# Substitution notes: a nanobody on the helix-and-strand face of a Variovorax monooxygenase

The binder covers a mostly greasy patch where helices meet the edge of a strand, ringed by a few charged and polar side chains. The target is an antibiotic biosynthesis monooxygenase from Variovorax, and the sequence shown may be one domain of it. The binder is a nanobody, reaching this surface with its three CDR loops. Structures and binding effects on this page are all computed predictions; none has been measured.

Target sequence: MIIVTGHAIAREGADEAMQKLAVEHVLRSRAEPGCVSHEVCRDVQQPQRFVFVERWRDMAALQAHFQVEASRQFAKSMAQLSDGRPEMAIYQAEAVKLA

Starting nanobody sequence: QVQLVESGGGLVQPGGSLRLSCAASGFDLDDYFMSWVRQAPGEGFEWVSSISWFGNTFDGDSAKGRFTTSRDDAKNTLYLQMSNLQPEDTGVYYCATGFVRIPQREGVSWGQGTQVTVSS

Predicted structure:
């Protein structure tokens, strides 16, 4: 399983626009083959900070996601609306078995 | 027309350094997740490193501590600064859009590659 985490801090006055774009991106991404989950949240202690958590079946699914034109346009719009540079981290992960 | 042209390869001795360049035309590099990959003679492709649309960098195991990926948006050029090169780093280095651990994937643009040879 591939996990992607990221965050962006909206510029003053841009949080409504960022929220709209983020919700559209999440809903579109959830319909893609190999998307296990895709979520966006606002940080309750820093409401201008938007946090993304994504789960992809494998690297091929994430690769296909990165090639989607709407996803590339979303990334460009996010950069324009952000204060500073958005962050992204990608992990290869397995669920821990507790029993 | 999307085009990627790698340069800066050559022959170096073990422990040496090289800086590879990847000049993009027909698109802006900062619109894509970009990667460096390499292929040793007779081997498959190995992911070296990547850089996100935002400039976040990701290093493969072979690159950690030795290679640095960067991007100059004004020159529309991707760089790979390689240091402490060893014979096992010998190969053809490519830049590409997206993740290229899965070779021959449709929708991925590749350059023609630049040869790096590390030999005594």
């Amino acid at each position: 399983m591939i996990i992607v985490t990221g965050h962006a801090i909206a510029r003053e006055g841009a949080d409504e626009a960022m929220q709209k774009l983020a919700v559209e991106h999440v809903l579109r991404s959830r319909a893609e083959p190999g998307c296990v989950s895709h979520e966006v949240c606002r940080d309750v202690q820093q409401p201008q900070r938007f946090v993304f958590v994504e789960r992809w079946r494998d690297m091929a699914a994430l690769q296909a996601h990165f090639q989607v034109e709407a996803s590339r346009q979303f990334a460009k719009s996010m950069a324009q609306l952000s204060d500073g540079r958005p962050e992204m981290a990608i992990y290869q992960a397995e669920a821990v078995k507790l029993a | 027309q999307v085009q990627l042209v790698e340069s800066g390869g050559g022959l170096v001795q073990p422990g040496g350094s090289l800086r590879l360049s990847c000049a993009a035309s027909g698109f802006d590099l900062d619109d894509y997740f970009m990667s460096w990959v390499r292929q040793a003679p007779g081997e498959g492709f190995e992911w070296v490193s990547s850089i996100s649309w935002f400039g976040n960098t990701f290093d493969g195991d072979s690159a950690k501590g030795r290679f640095t990926t960067s991007r100059d948006d004004a020159k529309n050029t991707l760089y790979l600064q390689m240091s402490n090169l060893q014979p096992e780093d010998t190969g053809v280095y490519y830049c590409a859009t997206g993740f290229v651990r899965i070779p021959q994937r449709e929708g991925v643009s590749w350059g023609q590659g630049t040869q790096v040879t590390v030999s005594s």

Numbering runs sequentially along each chain, not by an antibody scheme.

In the starting model, CDR1 places the binder's Asp31 in a salt bridge with the target's Lys76, Tyr32 against Arg72, and Phe33 against Phe66 and Ile90. CDR2 supplies most of the middle: Trp53, Phe54, Asn56 and Phe58 run from the target's Ala75 and Ala79 across to Met88 and Ala89. In CDR3, Phe99 sits among the target's Met59, Leu62, Gln63 and Phe66, with Ile102 on Ala60. Each step below is compared with the working design, meaning the best one so far.

## Phe54→Leu

I'd call Phe54→Leu a clear loser for binding the target, as far as the prediction goes, so the starting design remains the working design. Phe54, in CDR2, lies against the target's Ala75, Ala79, Arg85 and Pro86, and its backbone hydrogen-bonds to Arg85. The model can't place the Leu variant reliably, so there are no new contacts to read. Leu is still hydrophobic, but it is smaller and has no ring; the likely problem is that it fills this patch less well.

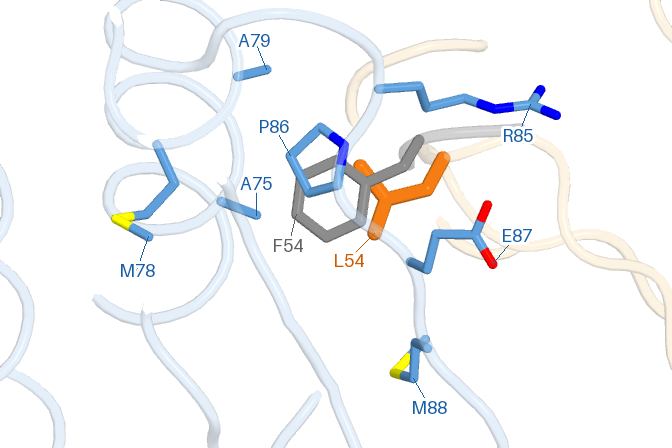
Phe54→Leu with the target's Ala75, Ala79, Arg85 and Pro86 nearby; the old side chain is gray, the new one orange and the target's residues blue. In every panel, a dashed line is a polar contact in that particular model; some don't hold up in repeat predictions, and the text doesn't count them.

## Asn56→Leu

Asn56→Leu vs. the working design, predicted binding: large advantage to the working design, which is kept. Asn56, also in CDR2, hydrogen-bonds to the target's Glu87, and its side chain makes another hydrogen bond to the backbone of Met88. The variant has no trustworthy modelled pose. Leu's side chain cannot hydrogen-bond at all, which probably accounts for much of the loss.

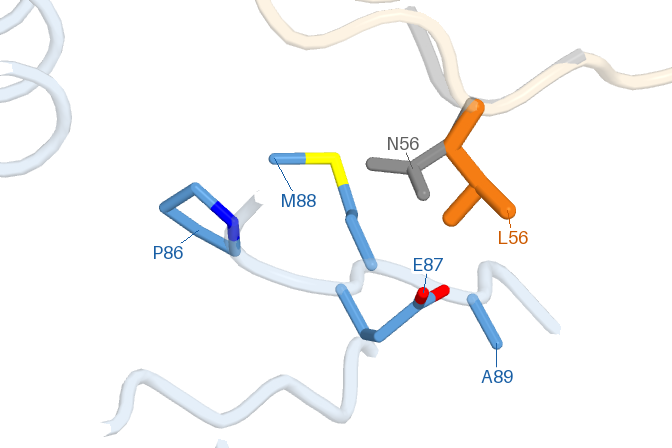
Asn56→Leu, laid onto the earlier design's pose, beside the target's Glu87 and Met88.

## Phe33→Asn

Phe33→Asn is predicted to weaken binding by a wide margin, and the working design stands. Phe33 is the CDR1 residue resting on the target's Phe66 and Ile90. Once it becomes Asn, the model no longer settles on a dependable arrangement. A plausible reason is polarity: a small amide is a poor partner for two hydrophobic side chains.

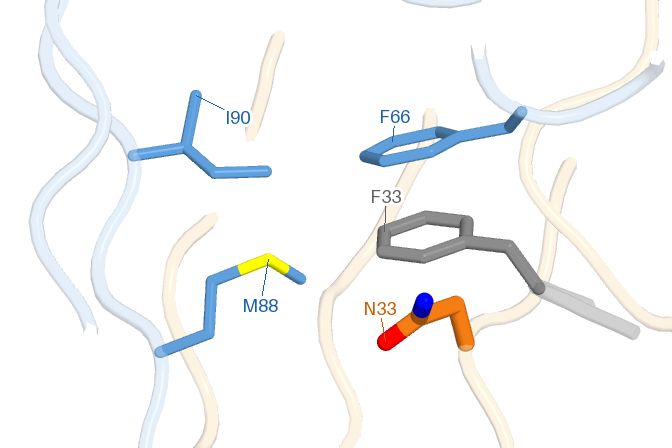
Phe33→Asn facing the target's Phe66, Met88 and Ile90.

## Phe58→Tyr

Once the Phe58→Tyr variant is considered, binding is expected to increase relative to the working design, so Tyr58 is carried forward. In CDR2, Phe58 packs against the target's Met88, Ala89 and Ile90. Tyr58 keeps Met88 and Ile90, gives up Ala89, and adds a side-chain hydrogen bond to the backbone of Met88. Phe33 also reaches Met88 now, while Asn56 loses its packing on Glu87 and Met88. The inference is that Tyr keeps the aromatic ring and puts its hydroxyl to use.

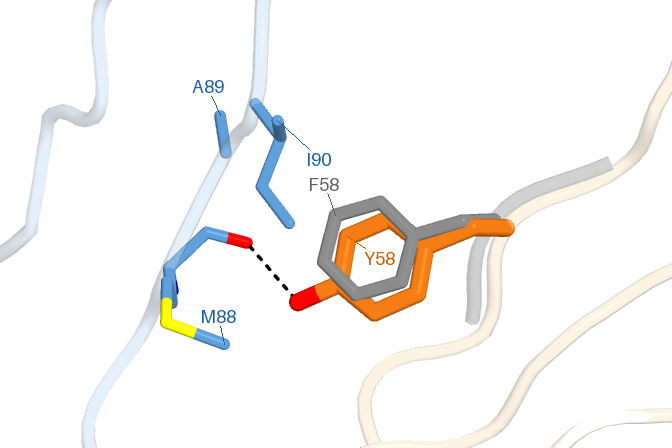
Phe58→Tyr beside the target's Met88, Ala89 and Ile90.

## Gly98→Pro + Phe99→Leu

So here's the deal with the Gly98→Pro + Phe99→Leu variant: it is predicted to bind the target much worse, and neither substitution is kept. In CDR3, Gly98 only grazes the target's Gln63 and Gln67, whereas Phe99 packs on Met59 and Gln63 and hydrogen-bonds to Gln63 through its backbone. The variant's pose is too uncertain to interpret. Proline stiffens a backbone that glycine leaves flexible, which may matter here, but the step can't separate that from the loss of the aromatic ring.

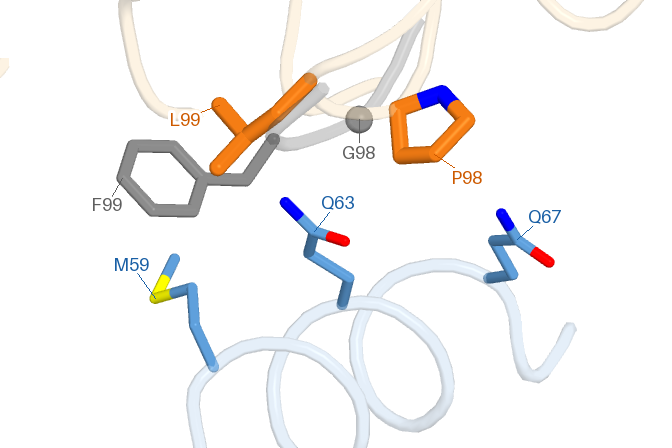
Gly98→Pro and Phe99→Leu near the target's Met59, Gln63 and Gln67.

## Gly55→Glu

I'd call Gly55→Glu a winner for binding the target, on the model's evidence, and Glu55 joins Tyr58 in the working design. Gly55, in CDR2, offers the target's Arg85 only a backbone hydrogen bond. Glu55 replaces that with a salt bridge and packing on the same arginine, a natural match of opposite charges. Elsewhere, the binder's Asp30 forms a salt bridge with the target's Lys76 and Trp53 reaches Arg72, while Val100 loses a backbone hydrogen bond to Gln63.

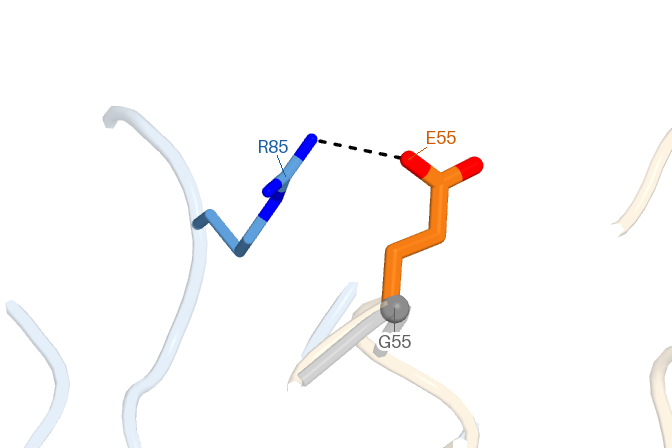
Gly55→Glu and the target's Arg85.

## Val100→Leu + Arg101→Val

Val100→Leu + Arg101→Val vs. the working design, predicted binding: advantage to the variant, and both substitutions are carried forward. Beforehand, neither CDR3 residue holds a lasting contact with the target. Afterwards Leu100 lightly brushes Gln63 and Gln67, while Val101 packs on Met59 and makes a backbone hydrogen bond to Gln63. The binder's Ile102 and Gln104 also gain hydrogen bonds to Gln63. A small hydrophobic side chain probably suits Met59 better than a charged Arg does, though the pair was never split.

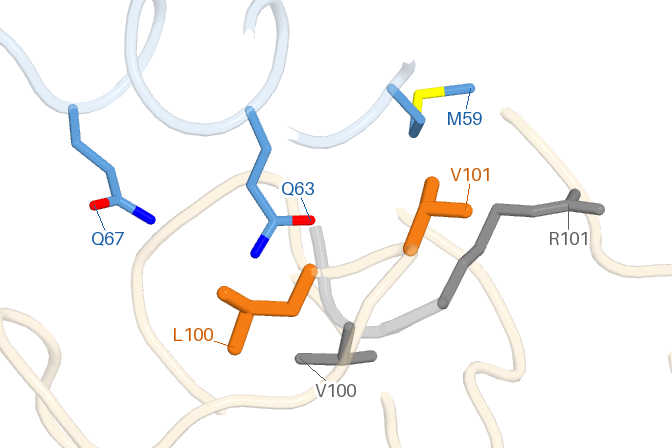
Val100→Leu and Arg101→Val near the target's Met59, Gln63 and Gln67.

## Phe33→Leu + Phe99→Asn

Phe33→Leu + Phe99→Asn is predicted to weaken binding badly, leaving the working design unchanged. Phe33 now packs on the target's Phe66 and Met88, and Phe99 on Met59, Phe66 and Ile90. With both rings gone, the model offers no reliable placement. Losing two aromatic side chains from one hydrophobic patch is a reasonable explanation, but this step doesn't show how much each contributes.

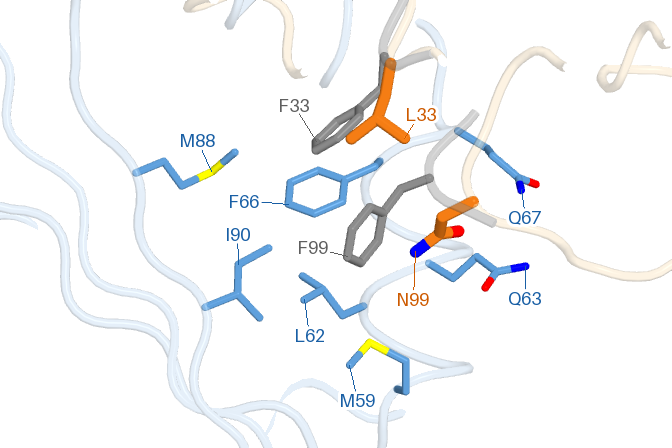
Phe33→Leu and Phe99→Asn, laid onto the earlier design's pose, around the target's Met59, Phe66, Met88 and Ile90.

## Leu100→Arg

Once the Leu100→Arg variant is considered, binding is expected to decrease relative to the working design, so Leu100 stays. Leu100 makes only light contact with the target's Gln63 and Gln67. Arg100 gains a backbone hydrogen bond to Gln63, but its neighbor Val101 loses both its own hydrogen bond there and its packing on Met59, and Ile102 also leaves Met59. The new bond seemingly doesn't repay the hydrophobic contact lost next door.

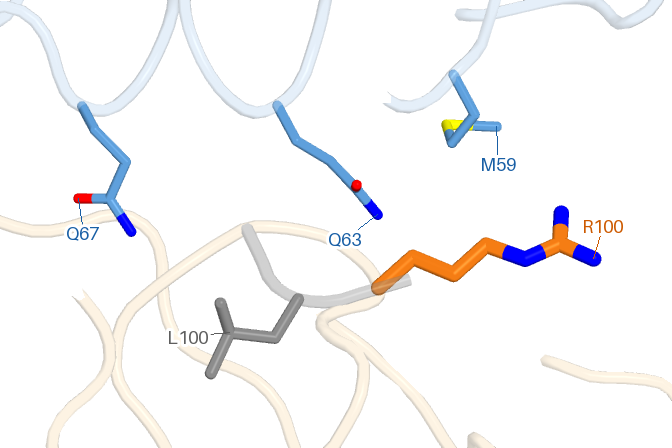
Leu100→Arg near the target's Met59, Gln63 and Gln67.

## Ser52→Pro

So here's the deal with the Ser52→Pro variant: it is predicted to bind the target far worse, and Ser52 is retained. This CDR2 residue does little more than graze the target's Met88, so lost contacts don't explain such a large drop. The variant has no usable pose either. Proline restricts the backbone, and a disturbed CDR2 loop is one possible cause.

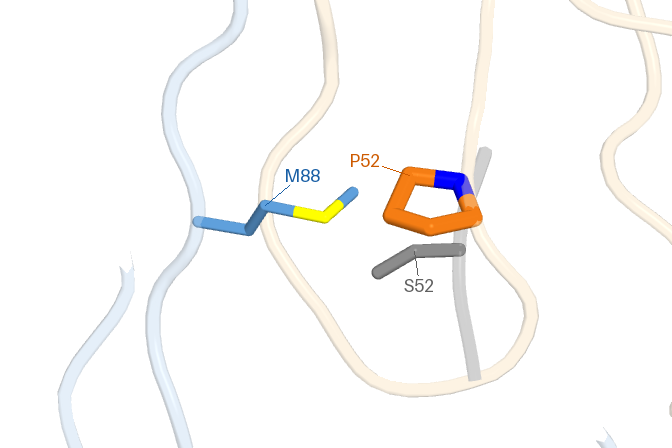
Ser52→Pro and the target's Met88.

## Leu100→Phe

I'd call Leu100→Phe a heavy loser for binding the target, by the model's account, and the working design holds. Phe100 finds no lasting contact, and Val101 again loses Met59 and its hydrogen bond to Gln63. Phe99 shifts as well, trading the target's Ile90 for Leu62 and Gln63. The bulkier ring may not fit here, but the contacts only partly explain the size of the drop.

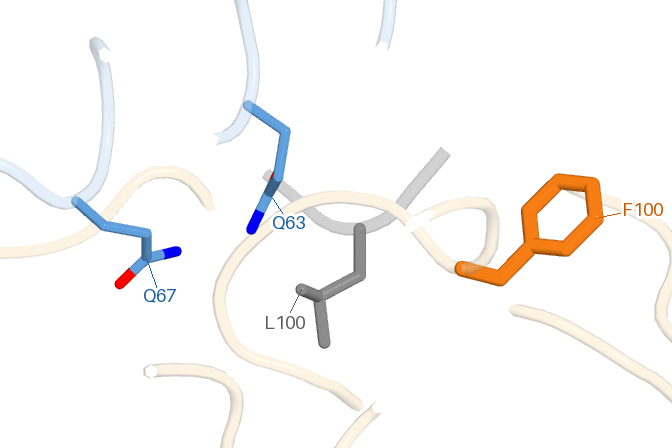
Leu100→Phe near the target's Gln63 and Gln67.

## Asp30→Ser + Phe99→Leu

Asp30→Ser + Phe99→Leu vs. the working design, predicted binding: advantage to the working design, so both originals stay. In CDR1, Asp30 has a salt bridge with the target's Lys76; uncharged Ser30 hardly meets it. Leu99 gives up Ile90 but packs on Met59, Leu62, Gln63 and Phe66, with a backbone hydrogen bond to Gln63. Val101 and Ile102 lose theirs. The missing charge pair probably hurts, but the two effects can't be separated.

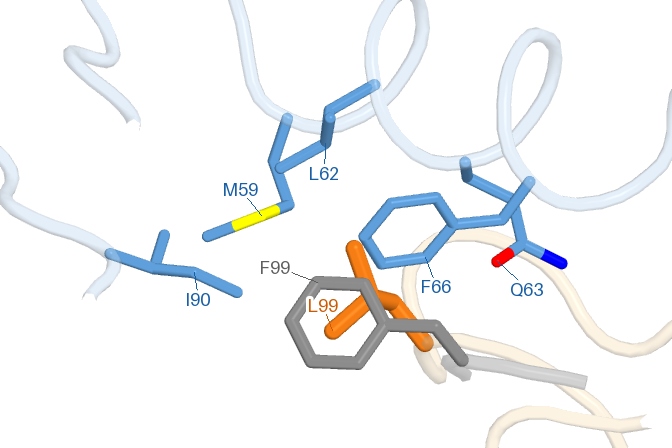
Phe99→Leu among the target's Met59, Leu62, Gln63, Phe66 and Ile90.

## Phe99→Asn

Phe99→Asn, now on its own, is predicted to weaken binding severely, and Phe99 remains. Asn99 hydrogen-bonds to the target's Gln63 through both its backbone and its side chain, and still packs on Gln63 and Phe66. It loses Met59 and Ile90, and Ile102 drops off Met59 and Ala60. The likely reading is that a polar side chain can't replace the ring on this hydrophobic surface, even with extra hydrogen bonds.

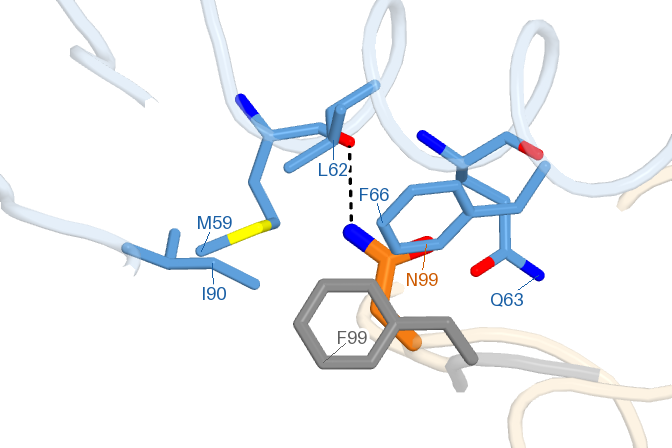
Phe99→Asn among the target's Met59, Gln63, Phe66 and Ile90.

## Phe54→Leu + Ile102→Leu

Once the Phe54→Leu + Ile102→Leu variant is considered, binding is expected to decrease sharply relative to the working design, which is kept. Phe54 covers the target's Ala75, Met78, Ala79 and Pro86; Leu54 holds only Pro86. Ile102 packs on Met59 and Ala60, and its Leu replacement has no lasting contact. The smaller side chain at 54 fits the earlier result there, but the share due to position 102 is unknown.

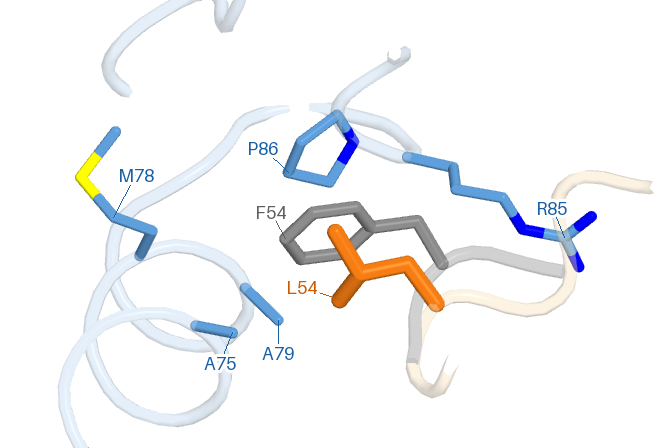
Phe54→Leu beside the target's Ala75, Met78, Ala79 and Pro86.

## Phe54→Met + Phe99→His

So here's the deal with the Phe54→Met + Phe99→His variant: it is predicted to bind the target far worse, and both Phe residues stay. The model gives no firm placement to compare. Met is hydrophobic but not aromatic, while His is aromatic but more polar than Phe. Either change could be responsible.

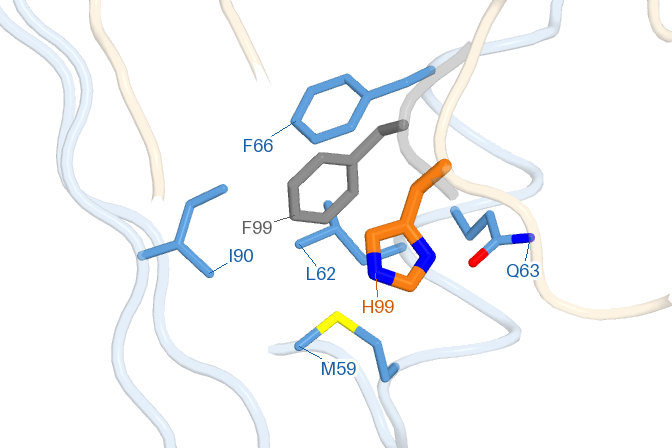
Phe99→His, laid onto the earlier design's pose, among the target's Met59, Phe66 and Ile90.

## Asn56→Asp + Ile102→Thr

I'd call Asn56→Asp + Ile102→Thr a loser for binding the target, going by the computation, and neither is adopted. Asp56 keeps the side-chain hydrogen bond to the backbone of the target's Met88 but no longer packs on Glu87, where two negative charges would tend to repel. Thr102 loses every lasting contact that Ile102 had with Met59, Ala60 and Gln63. The step doesn't say which change costs more.

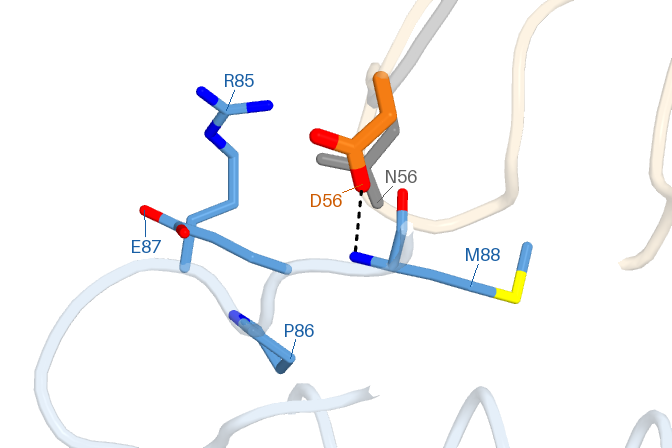
Asn56→Asp near the target's Glu87 and Met88.

## Tyr32→Glu

Tyr32→Glu vs. the working design, predicted binding: a tie, so Tyr32 stays by default. Tyr32, in CDR1, packs on the target's Arg72; Glu32 forms a salt bridge with it instead. The charge pairing seems roughly to make up for the lost ring contact.

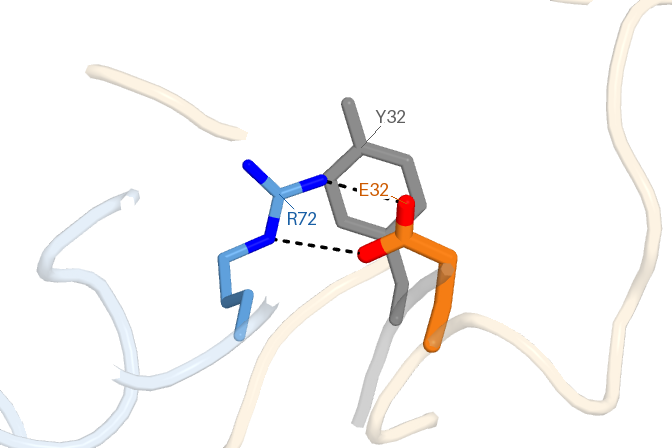
Tyr32→Glu and the target's Arg72.

## Glu55→Gly

Glu55→Gly is predicted to weaken binding, and Glu55 is kept. This reverses an earlier substitution: the backbone hydrogen bond to the target's Arg85 returns, while the salt bridge and packing go. Trp53 also loses Arg72, and Asn56 loses Glu87. With the result holding in both directions, the opposite charge itself looks useful.

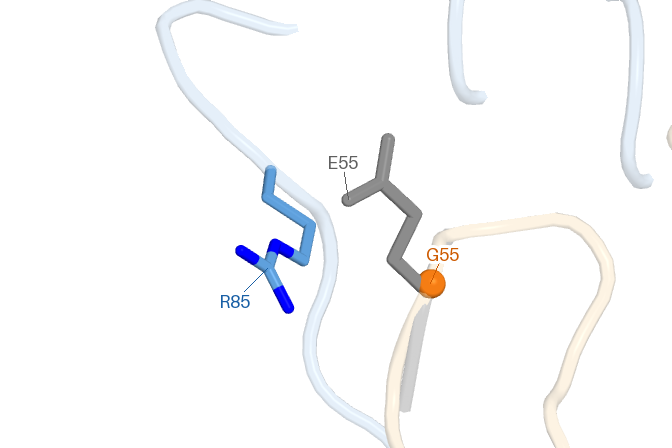
Glu55→Gly and the target's Arg85.

## Phe54→Arg

Once the Phe54→Arg variant is considered, binding is expected to decrease greatly relative to the working design, and Phe54 stays. The model finds no convincing pose for Arg54. A charged side chain is probably a poor substitute for Phe against the target's Ala75, Met78, Ala79 and Pro86.

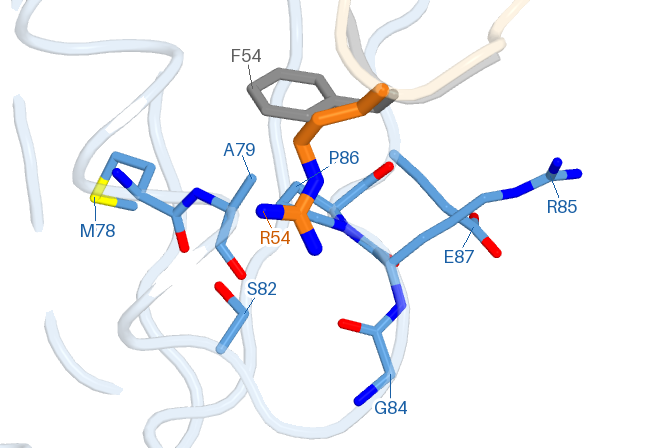
Phe54→Arg, laid onto the earlier design's pose, near the target's Met78, Ala79, Arg85 and Pro86.

## Where the working design ends up

The overall best is the starting nanobody with Gly55→Glu, Phe58→Tyr, Val100→Leu and Arg101→Val. It is predicted to bind far better than the start, with a confidently modelled interface.

Final nanobody sequence: QVQLVESGGGLVQPGGSLRLSCAASGFDLDDYFMSWVRQAPGEGFEWVSSISWFENTYDGDSAKGRFTTSRDDAKNTLYLQMSNLQPEDTGVYYCATGFLVIPQREGVSWGQGTQVTVSS

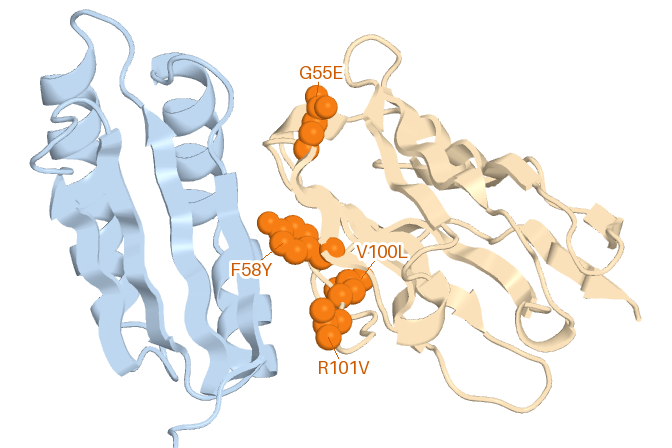
The whole final complex, with the target in pale blue, the binder in pale orange and the side chains that differ from the start as orange spheres.

## What this target wants from a binder

The predictions favor an aromatic core. Phe54 covers the target's Ala75, Met78, Ala79 and Pro86, and Leu or Arg there costs a great deal. Phe99 belongs among Met59, Phe66 and Ile90: Asn alone fails badly, while Leu and His were only tried alongside other changes. Phe33 should not become Asn; Leu there remains unresolved. Tyr at 58 is favored over Phe, combining a ring with a hydrogen bond to the backbone of Met88.

Around that core, the predictions favor matched polarity. Glu55 suits the target's Arg85, and either Tyr or Glu serves at 32 against Arg72. An acidic residue at 30 faces Lys76 sensibly, though its value was never isolated. Position 56 needs a side chain that can hydrogen-bond; Asn is the safe choice, Leu is poor, and Asp is uncertain.

In CDR3, Leu100 with Val101 is favored as a pair, and Arg or Phe at 100 is best avoided. Ile102 is worth keeping, with the caution that its replacements were always tested in company. Proline at 52 is also to be avoided, even though that residue hardly meets the target.